# Minibinder mutations against a DUF1540 domain-containing protein

Target, from Chroococcales: MANGSKRPSAREDYMDLGFVCQCNAINCTYNHEQQCNAGAIKVTFENGLAECYTYTQKKRKVKQVGIEVGEVSQCDVIDCTYNHGQKCMAETIIVITLDDVARCVTYSL

Starting design, 75 residues: QEYVRFTVEGVRIVLQADRAVSARLRKRIGRVLLAHIDRIRRAAKPVEVRFRVGGRRVPFRVWLEGDDLYVREVQ

Here is the predicted structure of the unmutated complex.
């Protein structure tokens, strides 16, 4: 048997990524009871706001057998105090929608 | 058969894993499970939740027995 259990990708010894602990964007396809089940989200910077780029207005919700934690896999809001190398070092973030814009309100200078 | 018992923000957790479990991972588990507690409580079967351990997402099964949340790493 080939030894494929050790992948060439390096282990990451860094801290856990922040995850969405509450999101009121109930129209998002990934929203389940005000929680994010997207597995991974991206936060972008638009017009001074930290926007959830992963927000997708649903026609119907995705059915999921298990829970996929909504981790912040990339954040482009580089002036945020929690942003280190485009990773979110906050333990949790809160996403709130206003006028169909889902934004991270944990963003801090 | 090794079980680690801990409490995070009032949530009692009984964890079984094949690896050493850091204080950071214990806190993460508690916060995620609290965020999803109503879904876990209503589930008829254990719910699979994936936690990042190092660079990998590792599956765990989660269920309630009494007031304790049981969390077991999936082999």
């Amino acid at each position: 048997m080939a030894n494929g259990s050790k992948r060439p990708s390096a282990r990451e010894d860094y801290m856990d990524l922040g995850f969405v602990c509450q999101c009121n964007a109930i129209n998002c396809t990934y929203n389940h009871e005000q929680q994010c089940n997207a597995g991974a989200i991206k936060v972008t910077f638009e017009n001074g706001l930290a926007e959830c780029y992963t927000y997708t207005q649903k026609k119907r919700k995705v059915k999921q057998v298990g829970i996929e934690v909504g981790e912040v896999s990339q954040c482009d809001v580089i002036d945020c105090t929690y942003n280190h190398g485009q990773k979110c070092m906050a333990e949790t973030i809160i996403v709130i929608t206003l006028d169909d814009v889902a934004r991270c309100v944990t963003y801090s200078l | 058969q090794e079980y680690v018992r801990f409490t995070v923000e009032g949530v009692r957790i009984v964890l079984q894993a094949d690896r050493a479990v850091s204080a950071r991972l214990r806190k993460r588990i508690g916060r995620v499970l609290l965020a999803h507690i109503d879904r876990i409580r209503r589930a008829a079967k254990p719910v699979e939740v994936r936690f990042r351990v190092g660079g990998r997402r590792v599956p765990f099964r989660v269920w309630l027995e009494g007031d304790d949340l049981y969390v077991r790493e999936v082999q």

The site lay in the target's loops, combining the hydrophobic Phe19, Ile67 and Val69 with the acidic Asp16, Glu33, Glu68, Glu71 and Glu91. The binder met it mainly through its helix and its third and fourth strands. All structures and effects described here came from computed models, and none was measured.

## R24W, R31K and R39N

The helix mutations R24W, R31K and R39N were predicted to weaken binding greatly. Binder Arg24 had rested on target Met15, Arg31 had paired with target Glu91, and Arg39 had hydrogen-bonded to target Asn37 and nearby backbone. The candidate could not be placed reliably, leaving the cause unresolved.

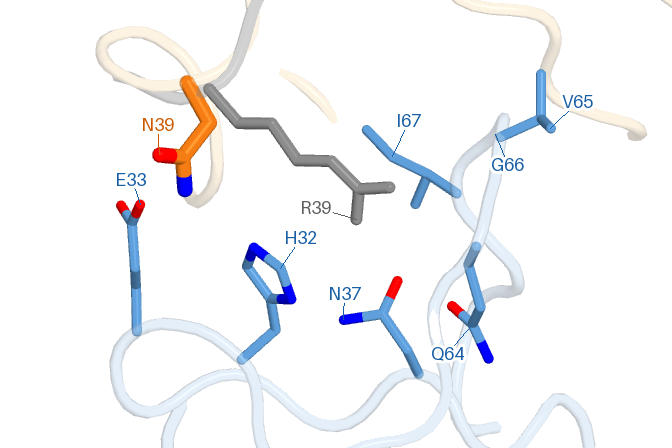
R39N, overlaid on the earlier pose, with the old side chain gray, the new one orange, and target residues including Asn37 and Ile67 blue. These views use one predicted model apiece and draw its polar contacts as dashes; the text goes by what most predictions agree on, which may be fewer bonds.

## A35S and E48R

With A35S and E48R, predicted affinity was much lower, and the binder's position became uncertain. Helix residue Ala35 and strand residue Glu48 had bonded through their backbones to target Gln35 and Ile67, respectively. Serine and arginine can make the same bonds, so the contacts offered no explanation.

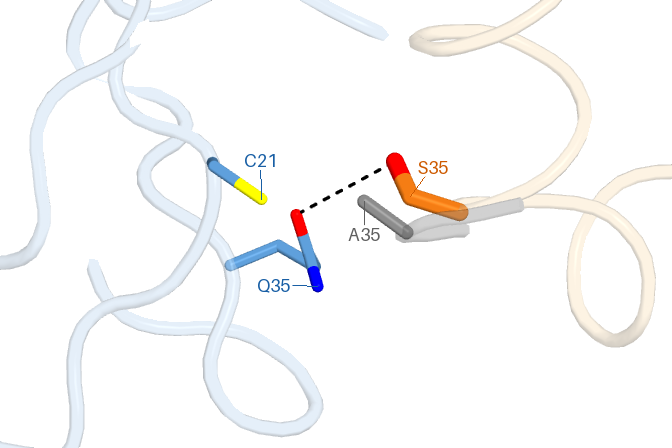
A35S beside target Cys21 and Gln35.

## K27V, R39E and R52V

Combining K27V, R39E and R52V gave a far poorer predicted binder, with no dependable pose. Binder Lys27 and Arg52 had formed salt bridges with target Glu91 and Glu71. Removing those charges and reversing another plausibly suited this acidic site badly.

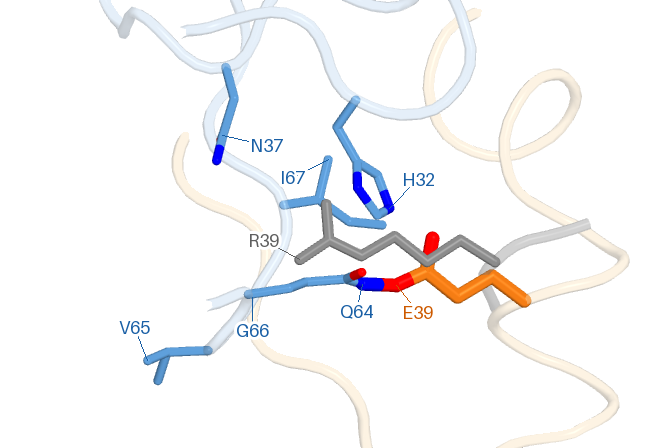
R39E near target His32, Asn37 and Ile67.

## V32E, R39Q and R57K

Together, V32E, R39Q and R57K were predicted to destabilize the complex severely, and no trustworthy arrangement emerged. Binder Val32 had packed against target Phe19 and Val69, an unfavorable setting for a charge. Arg57, on the fourth strand, had bridged target Glu68 and Glu71 while bonding to the Gly39 backbone, a network lysine might struggle to reproduce.

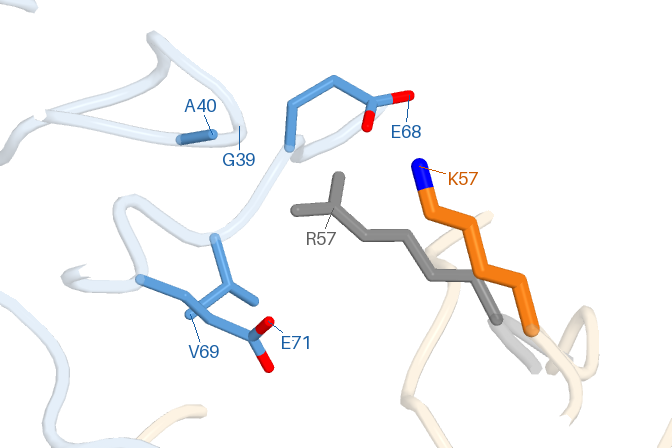
R57K, overlaid on the earlier pose, near target Gly39, Glu68 and Glu71.

## A20G, V32I and R52P

A20G, V32I and R52P were predicted to strengthen binding, and this candidate became the working design. Binder Ile32 kept valine's contacts with target Phe19 and Val69, with an extra carbon to bury. On the third strand, Pro52 traded a salt bridge for packing against target Val69 and Glu71, while Arg50 gained a backbone bond to target Ile67. Gly20, in a loop, made no lasting contact. Closer packing may have helped, though no mutation was tested alone.

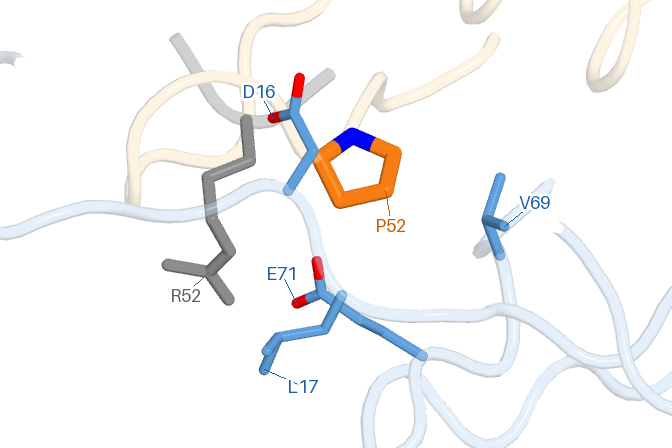
R52P among target Asp16, Leu17, Val69 and Glu71.

## R39Q and G55S

R39Q with G55S left predicted affinity about the same, and neither was kept. Binder Gln39 still lay against target Ile67 and touched Glu33 instead of His32. In a binder loop, Ser55 lost glycine's faint contact with target Tyr14. Arginine was therefore apparently dispensable at position 39 in this background.

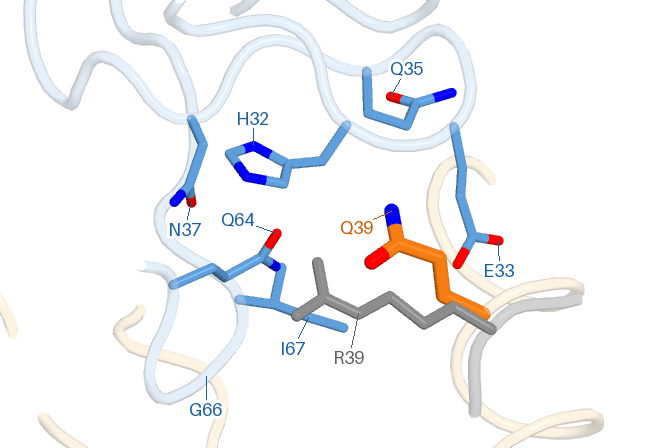
R39Q near target His32, Glu33 and Ile67.

## H36R and P52R

The pair H36R and P52R made little difference to predicted binding and was set aside. On the helix, Arg36 gained a hydrogen bond to target Gln35 but lost histidine's packing on Ile67. Binder Arg52 restored the salt bridge to target Glu71 but no longer touched Val69. Polar gains may have offset lost packing.

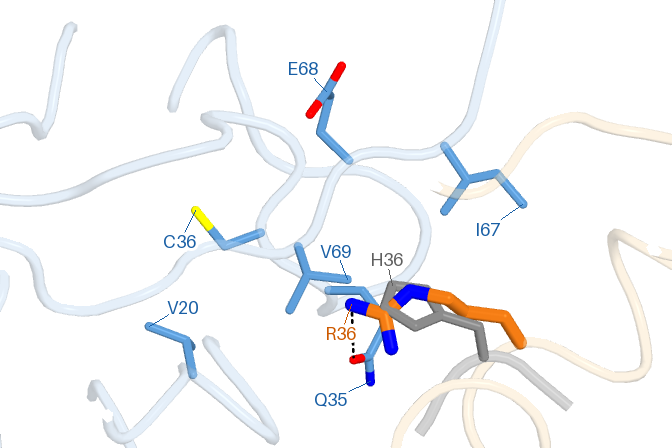
H36R near target Gln35 and Ile67.

## D38S and E48L

D38S and E48L produced a better predicted binder and both joined the working design. Ser38, on the helix, only grazed target Glu33, and binder Leu48 kept the backbone bond to target Ile67. The contacts explained little, but shedding two negative charges may have eased repulsion from the acidic target.

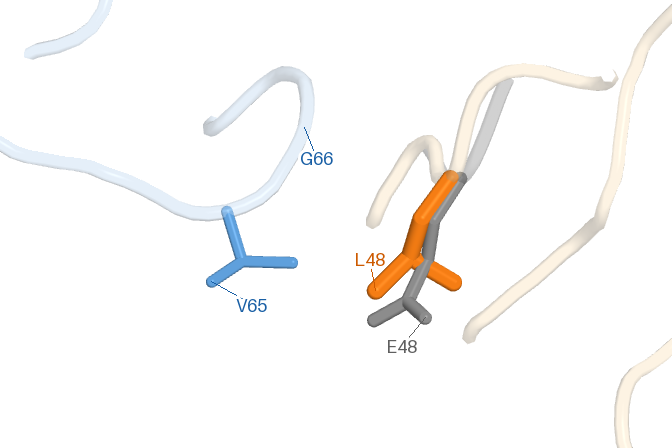
E48L beside target Val65 and Gly66.

## V11S and G54N

Predicted affinity was lower with V11S and G54N. Binder Gly54, in a loop, had made a backbone hydrogen bond to target Asp16, which Asn54 barely reached. Position 11 made no steady target contact, but serine there could have loosened the binder's second strand.

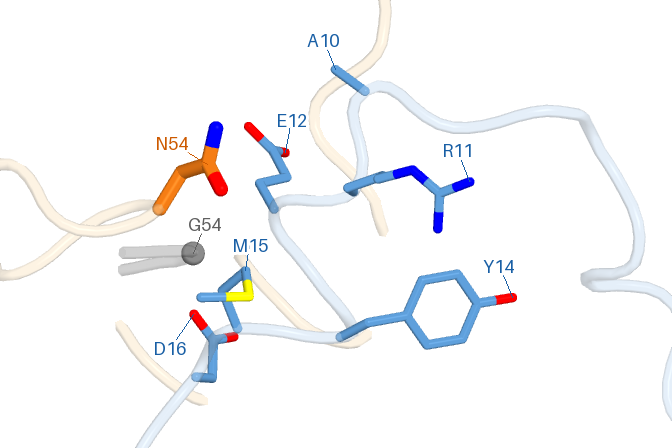
G54N near target Tyr14, Met15 and Asp16.

## I32V, H36R and P52R

I32V, H36R and P52R were predicted to weaken binding. Binder Val32 still touched target Phe19 and Val69, Arg36 bonded to target Gln35 and Cys36, and Arg52 paired with target Glu71. However, binder Arg31, Ala35 and Arg39 each lost a contact. The two arginines had been neutral earlier, which hinted that isoleucine was preferable at 32, although the background had also changed.

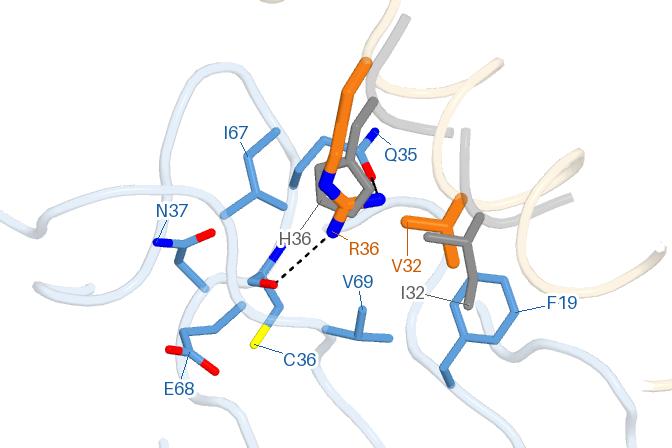
H36R and I32V near target Phe19, Gln35, Cys36 and Val69.

## L48F and R50N

The third-strand mutations L48F and R50N gave a poorer predicted binder. Both positions kept their backbone bonds to target Ile67, and the phenylalanine ring added no contact. Binder Asn50 replaced the salt bridge to target Glu68 with a hydrogen bond. Either the added bulk or the shorter, uncharged side chain could have been responsible.

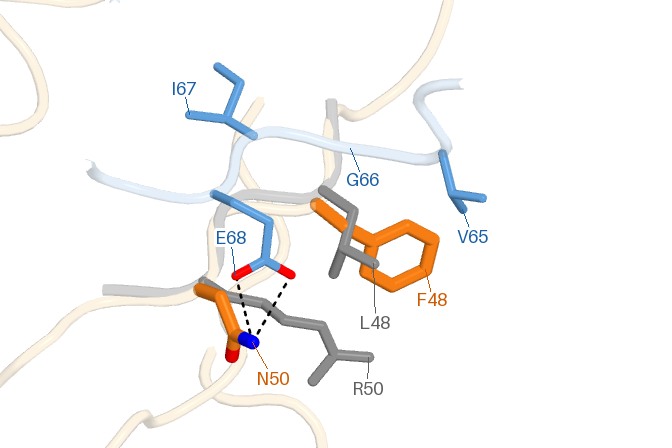
R50N and L48F along target Val65 to Glu68.

## R31L, R42H and R50Q

With R31L, R42H and R50Q, predicted binding was essentially unchanged, so the working design stood. The binder gave up salt bridges to target Glu91, Glu33 and Glu68, respectively. Yet Leu31 packed on target Phe19 and Glu91, Gln50 still lay against target Glu68, and Ser38 gained a hydrogen bond to target Glu33. These salt bridges thus appeared replaceable.

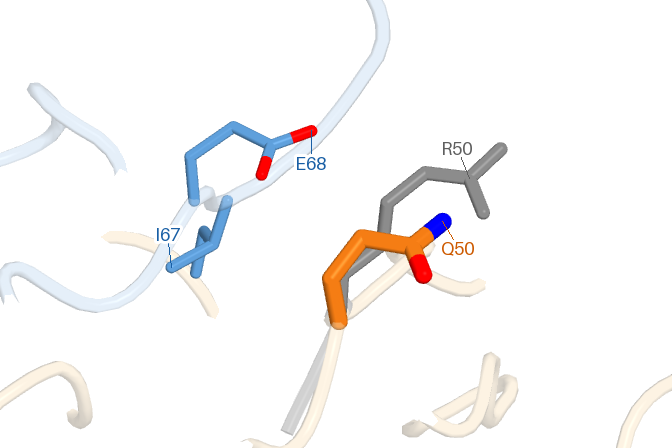
R50Q beside target Ile67 and Glu68.

## R19Q and R28H

R19Q and R28H were predicted to destabilize the complex sharply. From the helix, Arg28 had paired with target Asp16 and Glu71 and bonded to the Leu17 backbone. His28 only packed on target Phe19, and the binder shifted. Since Gln19, in a binder loop, merely brushed target Arg7, losing the Arg28 network was the likelier cause.

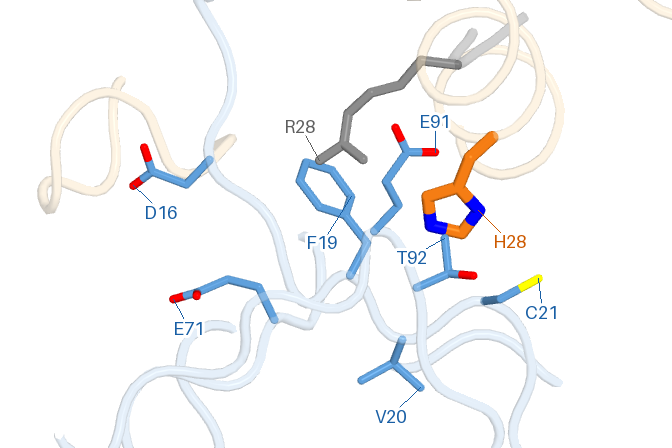
R28H near target Asp16, Phe19 and Glu71.

## R24H, V47Y and R57H

R24H, V47Y and R57H left predicted affinity far lower. Binder His24 reduced a salt bridge with target Asp16 to a hydrogen bond, while Tyr47 spread across target Gly66 and Ile67. Binder His57 still touched target Gly39 but lost the Glu68 salt bridge and the bonds to the Gly39 and Val69 backbones. Histidine probably lacked the reach and charge for that role, though its share of the loss was unclear.

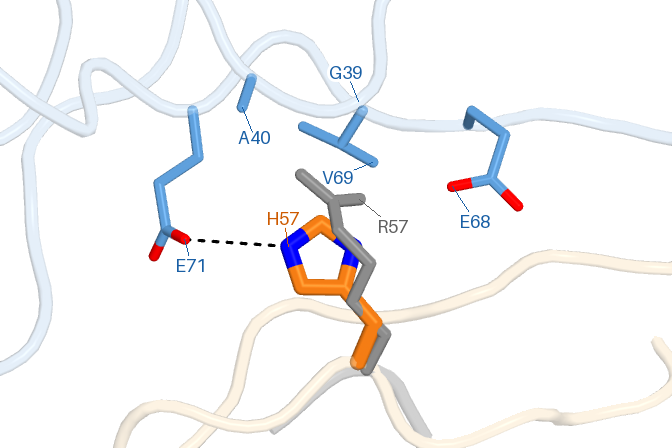
R57H near target Gly39, Glu68 and Val69.

## L48W and V53A

The candidate carrying L48W and V53A was a much poorer predicted binder. The contacts did not show why: binder Trp48 kept the backbone bond to target Ile67, and Ala53, like valine, only skimmed target Asp16. A bulky ring or the loss of a strand-favoring valine may have disturbed the third strand.

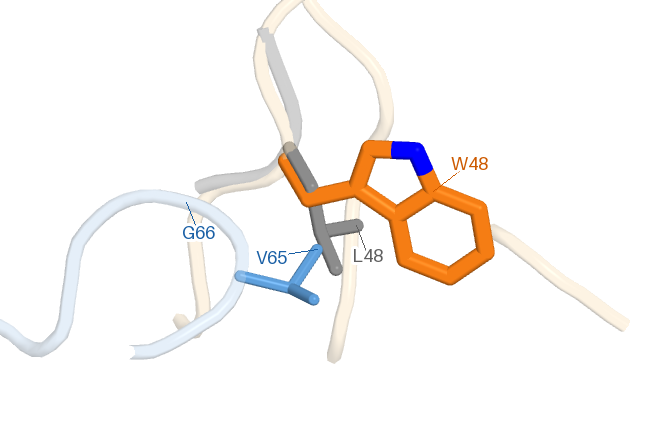
L48W beside target Val65 and Gly66.

## L48V and V49L

L48V with V49L was predicted to weaken binding substantially. Both strand residues still engaged target Ile67, and Val48 added packing on target Gly66. However, binder Val47 lost target Ile67, and Arg39 lost its hydrogen bonds to target Asn37 and Gly66. Even these conservative mutations seemed to upset the fit around that loop.

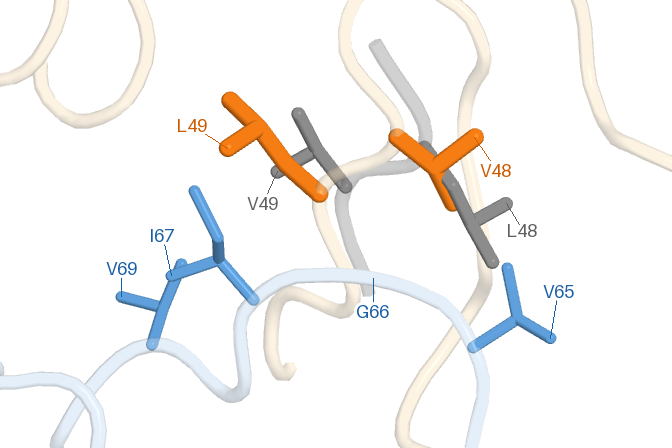
L48V and V49L near target Gly66, Ile67 and Val69.

## S38R and G54R

S38R and G54R had no clear effect on predicted affinity and were not retained. Binder Arg38 scarcely touched target Glu33. Arg54 packed on target Tyr14 and, unlike asparagine, preserved the backbone bond to Asp16, suggesting that this bond mattered more than glycine itself.

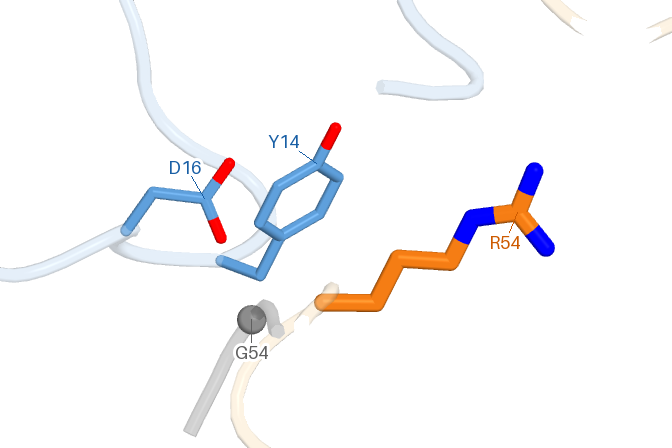
G54R beside target Tyr14 and Asp16.

## H36Y and F51M

H36Y and F51M were predicted to stabilize the complex and entered the working design. Binder Tyr36 kept histidine's packing on target Gln35 and Ile67, extended it to Val69, and hydrogen-bonded to the Cys36 and Gly70 backbones. Met51 only brushed target Val69, while neighboring Arg50 gained a backbone bond to it. Tyrosine's ring and hydroxyl plausibly suited this mixed surface, although its effect was not isolated.

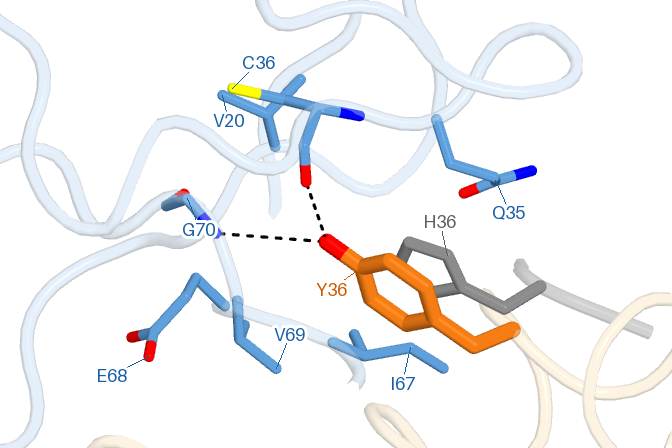
H36Y among target Gln35, Cys36, Ile67, Val69 and Gly70.

## The final design and the target's preferences

The best design carried A20G, V32I, H36Y, D38S, E48L, F51M and R52P. It had a confidently modelled interface and was a far better predicted binder than the starting design.

Final sequence: QEYVRFTVEGVRIVLQADRGVSARLRKRIGRILLAYISRIRRAAKPVLVRMPVGGRRVPFRVWLEGDDLYVREVQ

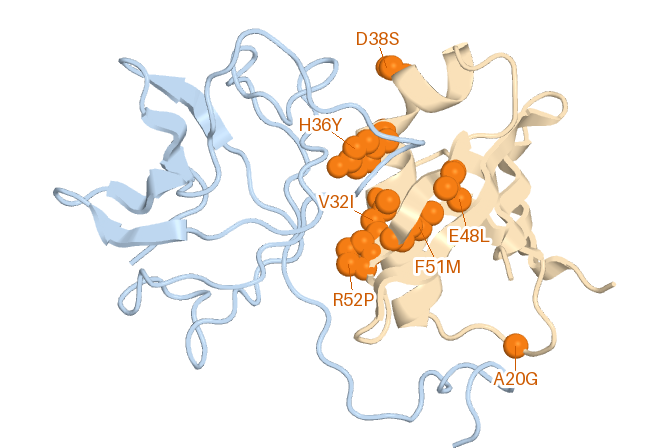
The final complex, with the target pale blue, the binder pale orange, and side chains that differ from the start as orange spheres.

The predictions favored hydrophobic cover over target Phe19, Ile67 and Val69, supplied by binder Ile32, Tyr36, Val47, Val49 and Pro52, with Tyr36 also bonding to target backbone. They favored a third strand paired with target Ile67 and Val69 through positions 48 and 50, with leucine at 48, and a backbone bond from position 54 to target Asp16. Long, positive arginines at 28 and 57 appeared best suited to joining the target's acidic side chains and exposed backbone, whereas those at 31, 39, 42 and 50 could be replaced in some combinations.

The predictions argued against adding negative charge at the interface, replacing Arg28 or Arg57, putting aromatic rings at 48, or reshaping the valines at 47 and 49. Because every candidate combined mutations, these preferences for individual positions remained inferences.